# Fitting a helical minibinder to a DUF6852 domain

The binder covers a patch of strands and adjoining loops on a DUF6852 domain-containing protein from Bacteroidota. The strands expose nonpolar side chains, including an isoleucine and a phenylalanine, alongside positively charged arginines and lysines. Every structure and effect described here is computed rather than measured.

Target sequence: MNLEKFVAVTGNVNGVFKVMATRGNGLIITDLDTGKHKFASQRLNDFTPIESVGIYTDDDGTKPLPEIFQEMLNQLETNPPISHNAKPDELFAYFETVVPNYDRDKVLPRDIKKVIKWFMFLNDRNLLTADDTENPEEGETATLESEEDEATNTTSVEEITE

Starting binder, 71 residues: QDEEFLEIIFDKFAEIMEFFEDEGLFEDADELEAMFNYFLANPEDEEIRREFMKRFKEFYEEYKRRKEAKQ

Predicted starting complex, target first:
């Protein structure tokens, strides 16, 4: 799954956007609902590239968000994401089905909420495409992706593993 | 969308913004940013585009003049 073009922004501008251009002093971002562009200054905003987010695993590693989203997408028909407003116990139970080996001491309910919110936001807009074994005939996958509702814009989450 | 055009303009915009911020010219930086965002928010308005290009050229000329005055 390719998430390289998506950024979560917090500050003067808030939400998940498409990156159009990158410079040292900020980004040109594209609103995913209107298609309009905006400059977001690094002086006034924090940027979190969605693809660079990782979730701690119990082996002192991380699982990259693209892999997590692919698994969530693969499970849509049999195990759709629960509400990001669900109780912590329910969030943990859902997340265990997606990342069985997540680090239970480091991963917080807030982290799971952000993962769900970002997934639903992007999936609701048909922006999550599997890039494994893709052929010209995959029209059904696109339809399924458009059926998954998005919740809301997101805030900064997780640190990025190096 | 005119991504190549925006890329060129964004290059020059970023160059000017960096100079203004490095020199502590934050009022100039804020004005340029506000003007650029107004243009970006109105991509189909030819009058706004024309006005932006005129004002942007003025910012670029001022930037060059100030940069050359630094020795």

Initially, the binder's first two helices lay Phe10, Phe13, Phe36 and Leu40 against these strands. Binder Glu7 and Asp11 form salt bridges with target Arg23, while binder Glu21 and Asp30 pair with target Arg43. Each mutant is made from the best design so far, called the current lead.

## 1. E7M and L40Q

Following E7M and L40Q, the complex is predicted to be far less stable. In the current lead, Glu7 on helix 1 pairs with target Arg23, and Leu40 on helix 2 rests against target His37 and Lys38. Methionine removes a charge, while glutamine makes a nonpolar position polar. The mutant cannot be placed reliably on the target, and this pair alone does not separate the two effects. The starting design stays.

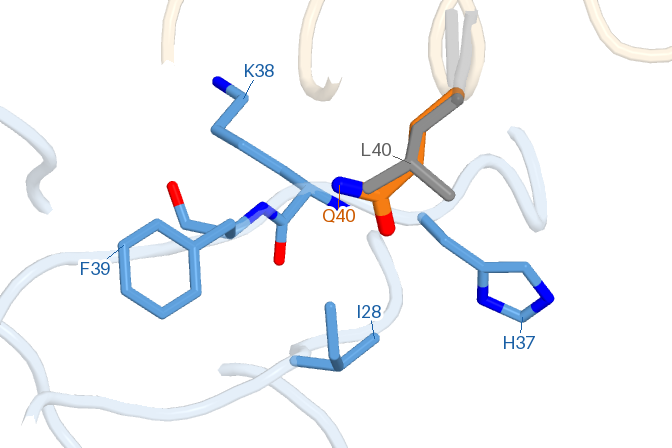
L40Q overlaid on the earlier pose, with the old side chain gray, the new one orange, and target Ile28, His37, Lys38 and Phe39 blue. Throughout, dashed lines are the polar contacts of just the one model drawn; the discussion ignores those that don't recur across predictions.

## 2. L40Q

On its own, L40Q is expected to make the binder far less sticky toward the target. No dependable binding arrangement emerges, so this substitution is damaging even with binder Glu7 intact. Leucine probably suits the ring of target His37 and the hydrocarbon stem of target Lys38, whereas a glutamine amide would need hydrogen-bond partners. Leu40 is retained.

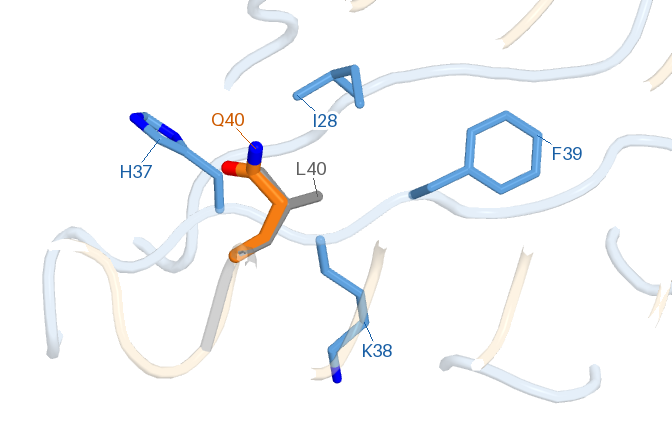
L40Q overlaid on the earlier pose beside target Ile28, His37, Lys38 and Phe39.

## 3. F10T and N37V

Prediction places F10T with N37V far below the current lead. Binder Phe10, on helix 1, covers target Ala21, Arg23 and Ile28. Binder Asn37, on helix 2, touches target Phe39 and hydrogen-bonds to its backbone. Threonine offers much less surface than phenylalanine, and a valine side chain cannot hydrogen-bond. Either loss could matter, but the mutant's contacts are too uncertain to describe. Neither substitution is kept.

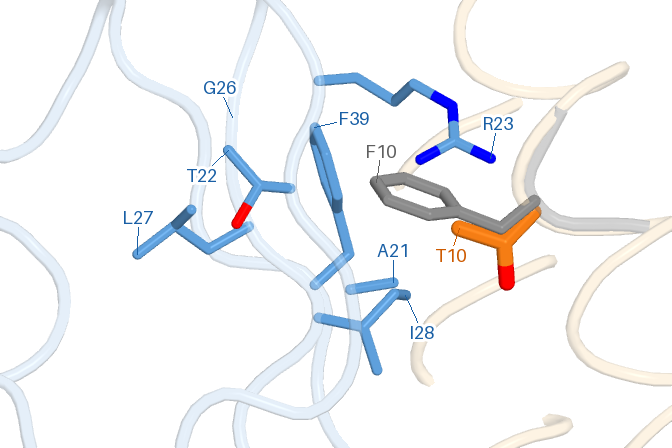
F10T overlaid on the earlier pose near target Ala21, Arg23, Ile28 and Phe39.

## 4. Y38I

For Y38I, predicted affinity improves over the current lead. Neither tyrosine nor isoleucine at this helix 2 position keeps a steady contact with the target. The binder shifts, however, and its Leu40 gains packing against target Phe39. The benefit therefore seems indirect, perhaps arising from how the helix settles on the strands. Y38I is carried forward.

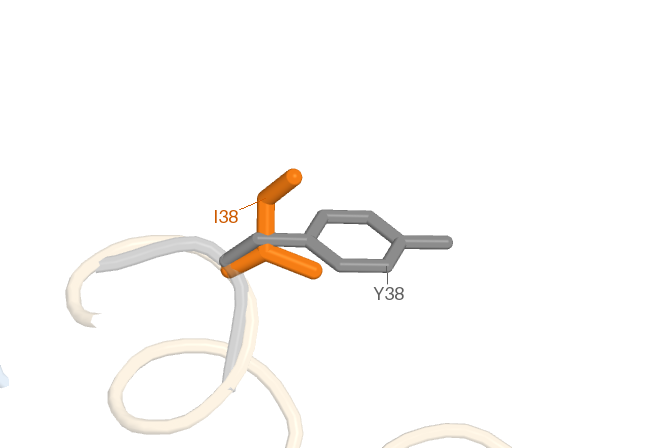
Y38I with the old binder overlaid on the new pose and no target residue near enough to draw.

## 5. M17G

With M17G in place, the binder is predicted to outperform the current lead. Position 17, on helix 1, only grazes target Asn25 both before and after. Elsewhere, binder Glu18 now meets target Gly24, and binder Glu33 gains a salt bridge with target Arg43. Glycine usually destabilizes a helix, but removing bulk here may let the target loop sit more comfortably. M17G joins Y38I in the current lead.

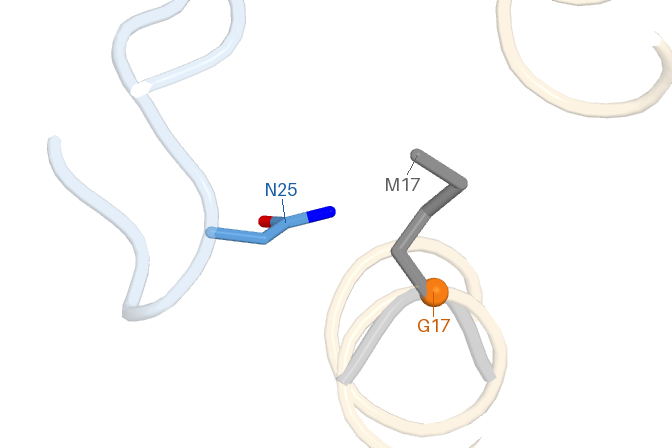
M17G beside target Asn25, with the old binder overlaid on the new pose.

## 6. D22R

If D22R is made, the mutant is expected to bind about as well as the current lead. Neither side chain at this helix 1 position engages the target consistently, which may explain why a charge reversal is tolerated even though the pose moves. The substitution is not adopted.

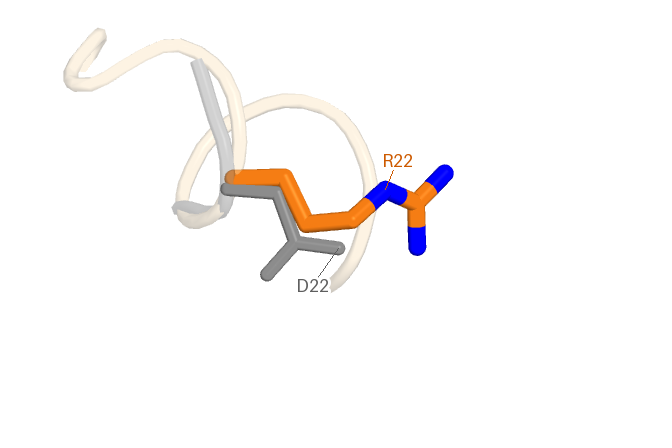
D22R, with no target residue near enough to draw.

## 7. F10R

After F10R, the modelled complex is much less stable. In the current lead, Phe10 lies on target Met20, Ala21 and Ile28, all nonpolar. With arginine there, no trustworthy pose is found. The likely difficulty is burying a charge on this patch, close to the like charge of target Arg23. Phe10 stays.

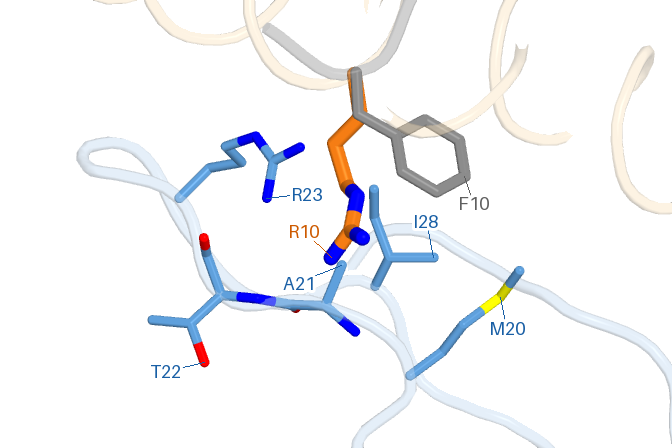
F10R overlaid on the earlier pose near target Met20, Ala21, Arg23 and Ile28.

## 8. F13W

In the prediction, F13W renders the binder far less sticky. Binder Phe13, on helix 1, packs against target Phe39, whereas the tryptophan mutant has no reliable placement. Aromatic character alone is evidently insufficient: the larger indole may not fit where a phenyl ring does. The current lead is unchanged.

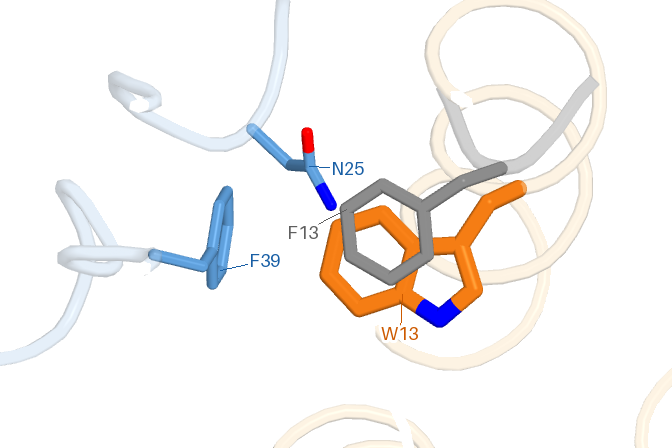
F13W beside target Asn25 and Phe39.

## 9. I9F and A41S

Computed binding puts I9F with A41S far below the current lead. On helix 1, Ile9 touches target Val157, a contact that phenylalanine does not maintain as the pose shifts. On helix 2, alanine and serine at position 41 both merely brush target Lys36 and His37. The lost nonpolar contact may contribute, but neither substitution is tested alone. Both are dropped.

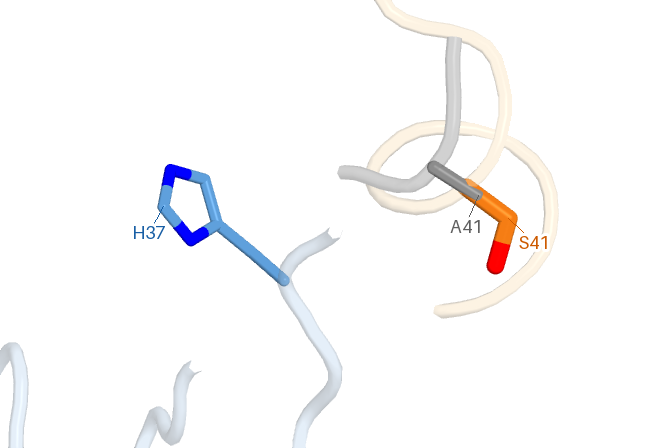
A41S beside target His37.

## 10. F36Y and N37Y

For F36Y with N37Y, predicted affinity is greatly diminished. On helix 2, Phe36 sits against target Ile28 and Phe39, while Asn37 hydrogen-bonds to the backbone of target Phe39. The mutant yields no credible pose. A hydroxyl at position 36 may be costly to bury, and a ring at position 37 probably cannot reproduce the short amide's geometry. Their shares of the loss are unknown, and neither is kept.

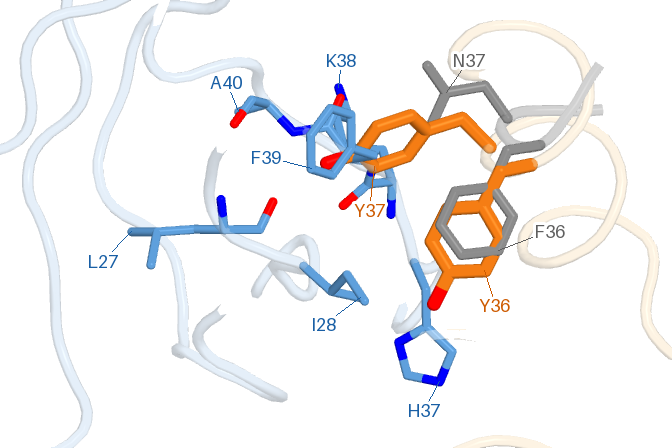
F36Y and N37Y overlaid on the earlier pose near target Ile28, His37, Lys38 and Phe39.

## 11. A14F

Carrying A14F, the binder is predicted to underperform the current lead by a wide margin. Ala14, on helix 1, touches target Arg23, and phenylalanine additionally reaches target Ile28 and Phe39. The binder shifts, and its Ala41 gains a backbone hydrogen bond with target Lys36. However, binder Glu7 loses its salt bridge and backbone hydrogen bond with target Arg23, and binder Phe10 leaves target Ala21. The added bulk appears to displace contacts worth more than those it creates, so Ala14 stays.

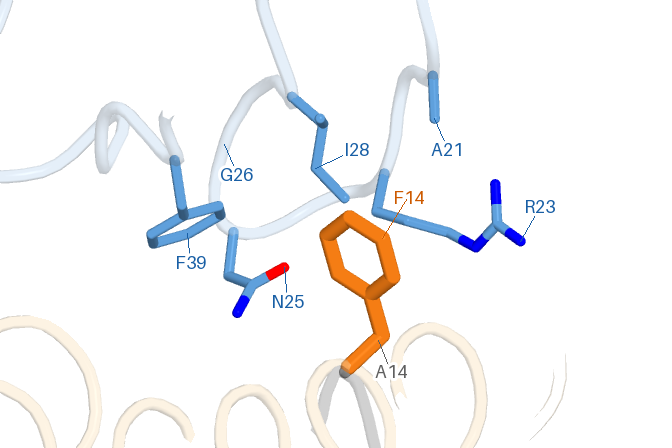
A14F near target Arg23, Ile28 and Phe39, with the old binder overlaid on the new pose.

## 12. F10L and G17L

If F10L and G17L are made together, the mutant is expected to roughly match the current lead. Leu10 keeps phenylalanine's contact with target Ile28 but exchanges target Met20 and Ala21 for Arg23. Leu17 reaches target Phe39, where glycine only skimmed target Asn25.

In the shifted pose, binder Ala14 gains a backbone hydrogen bond with target Asn25, and binder Glu21 packs against target Arg43. Binder Glu7 loses its backbone hydrogen bond with target Arg23, and binder Glu18 leaves target Gly24 and Asn25. Gains and losses plausibly cancel, and the current lead stands.

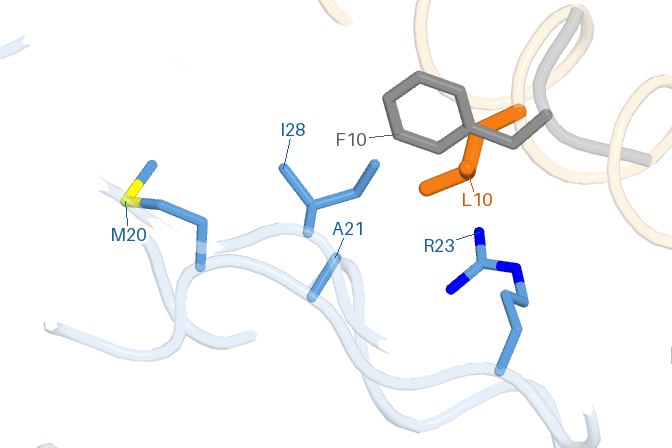
F10L beside target Met20, Ala21, Arg23 and Ile28.

## 13. F10H and K57A

Following F10H and K57A, the computed complex is far less stable. Binder His10 retains target Ile28 but not Met20 or Ala21, and shortening Lys57 on helix 3 removes its contact with target Ile160. As the pose moves, binder Glu21 gains packing against target Arg43, but binder Glu33 loses its salt bridge there, and binder Glu7 loses its backbone hydrogen bond with target Arg23. Histidine may be too polar for its patch, although K57A could also contribute. Both are discarded.

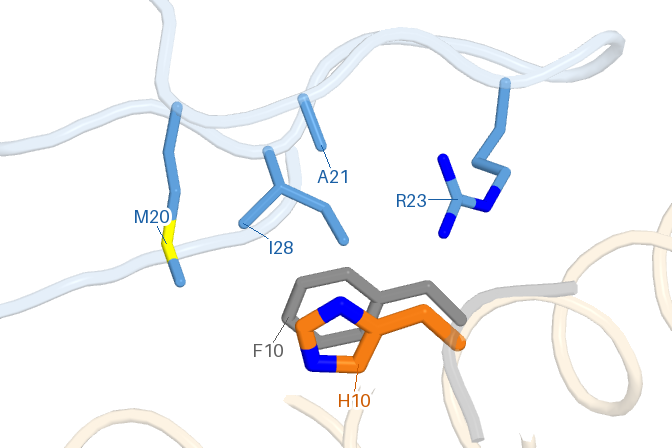
F10H beside target Met20, Ala21, Arg23 and Ile28.

## 14. F56G

Prediction ranks F56G below the current lead. Neither residue at this helix 3 position has a steady target contact here, yet the binder moves. Its Glu18 gains a hydrogen bond to the backbone of target Gly24, while its Glu33 loses the salt bridge with target Arg43. Phenylalanine may support the binder's own fold, which glycine would loosen. Phe56 is retained.

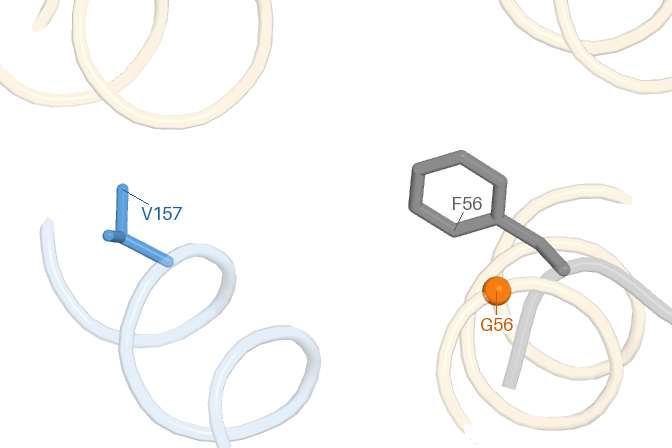
F56G near target Val157.

## 15. E4M and L40F

For E4M with L40F, predicted affinity falls sharply. Glu4, on helix 1, has no lasting target contact, whereas binder Leu40 nestles among target Ile28, His37, Lys38 and Phe39. The mutant's placement is unresolved. Crowding by the rigid ring at position 40 is a plausible cause, though an effect of E4M cannot be excluded. Neither is adopted.

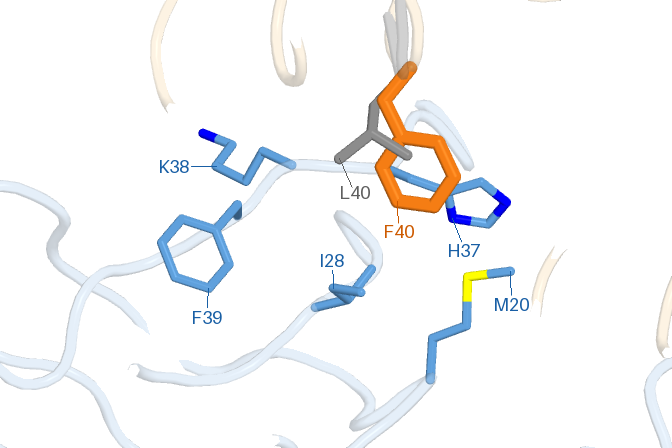
L40F overlaid on the earlier pose near target Met20, Ile28, His37, Lys38 and Phe39.

## 16. A29L and P43L

With A29L and P43L in place, the binder is predicted to outperform the current lead. On helix 2, Ala29 scarcely reaches target Arg43, whereas leucine packs against it. In the following binder loop, Pro43 has no steady target partner, whereas leucine meets target His37.

Binder Glu21 trades its salt bridge with target Arg43 for packing, and binder Glu18 trades packing against target Gly24 and Asn25 for a hydrogen bond to the Asn25 backbone. Both leucines probably extend the buried surface, though neither can be credited alone. Both are carried forward.

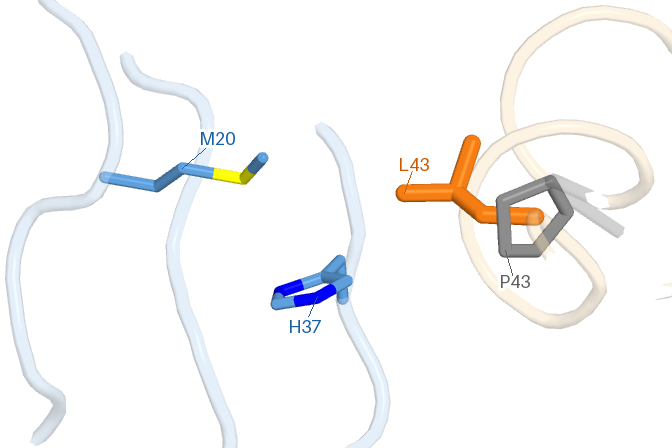
P43L beside target Met20 and His37.

## 17. G17L

If G17L is made alone, the current lead is expected to remain the better binder. Leucine again replaces a glancing contact with target Asn25 by packing against target Phe39. The pose shifts, and binder Ala14 gains a backbone hydrogen bond with target Asn25, but binder Glu18 loses its bond to that residue and binder Phe10 leaves target Arg23. Leucine was tolerated alongside F10L in an earlier lead, so the cost of bulk here seems to depend on context. Gly17 stays.

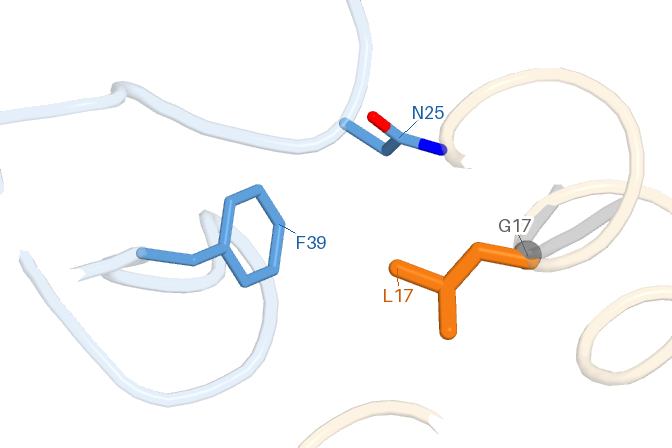
G17L beside target Asn25 and Phe39.

## 18. F13L and L43F

After F13L and L43F, the complex is predicted to be far less stable. Binder position 13 loses target Phe39 and only brushes target Asn25, while binder position 43 loses target His37. In the altered pose, binder Asn37 gains packing against target Phe39, but binder Glu18 loses its hydrogen bond to target Asn25. Both positions remain hydrophobic, suggesting that shape matters at one or both. Neither substitution is kept.

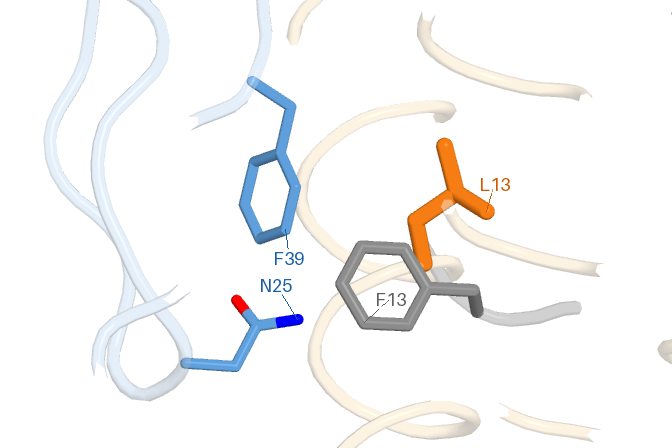
F13L beside target Asn25 and Phe39.

## What this target wants from a binder

The best design overall carries M17G, A29L, Y38I and P43L. It is predicted to bind far better than the starting design, and its interface is modelled with confidence.

Final binder: QDEEFLEIIFDKFAEIGEFFEDEGLFEDLDELEAMFNIFLANLEDEEIRREFMKRFKEFYEEYKRRKEAKQ

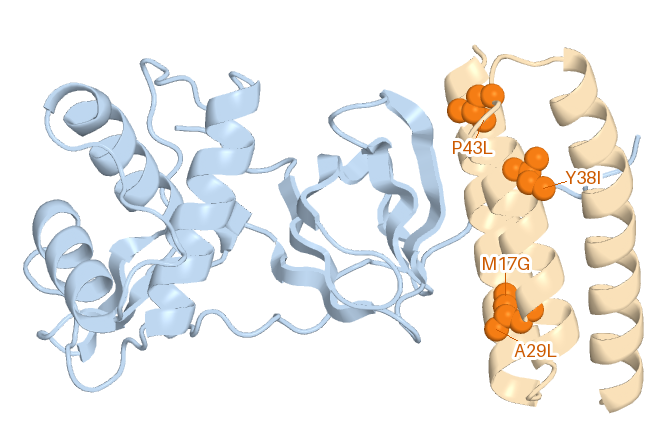
The whole final complex, with the target pale blue, the binder pale orange, and side chains that differ from the start as orange spheres.

The predictions favor a closely fitted nonpolar center. Binder Phe10 covers target Met20, Ala21, Arg23 and Ile28, binder Phe13 and Phe36 meet target Phe39, and binder Leu40 sits among target Ile28, His37, Lys38 and Phe39. Leucine can serve at position 10, at least together with G17L.

Around that center, they favor acidic partners for the target's arginines: binder Glu7 and Asp11 for Arg23, and binder Asp30 and Glu33 for Arg43. Binder Glu18 and Asn37 supply hydrogen bonds to the target backbone. Also favored in the binder are small residues at 14 and 17, leucines at 29 and 43 as a pair, and isoleucine at 38, which appears to act indirectly.

The predictions disfavor arginine at binder position 10, glutamine at 40, a larger ring at 13, bulk at 14 and glycine at 56. Tyrosines at 36 and 37, leucine at 13 and phenylalanine at 9, 40 or 43 are also suspect, though each appears only in a double mutant. Added nonpolar surface seems most useful where it extends the interface without shifting the binder off its existing contacts.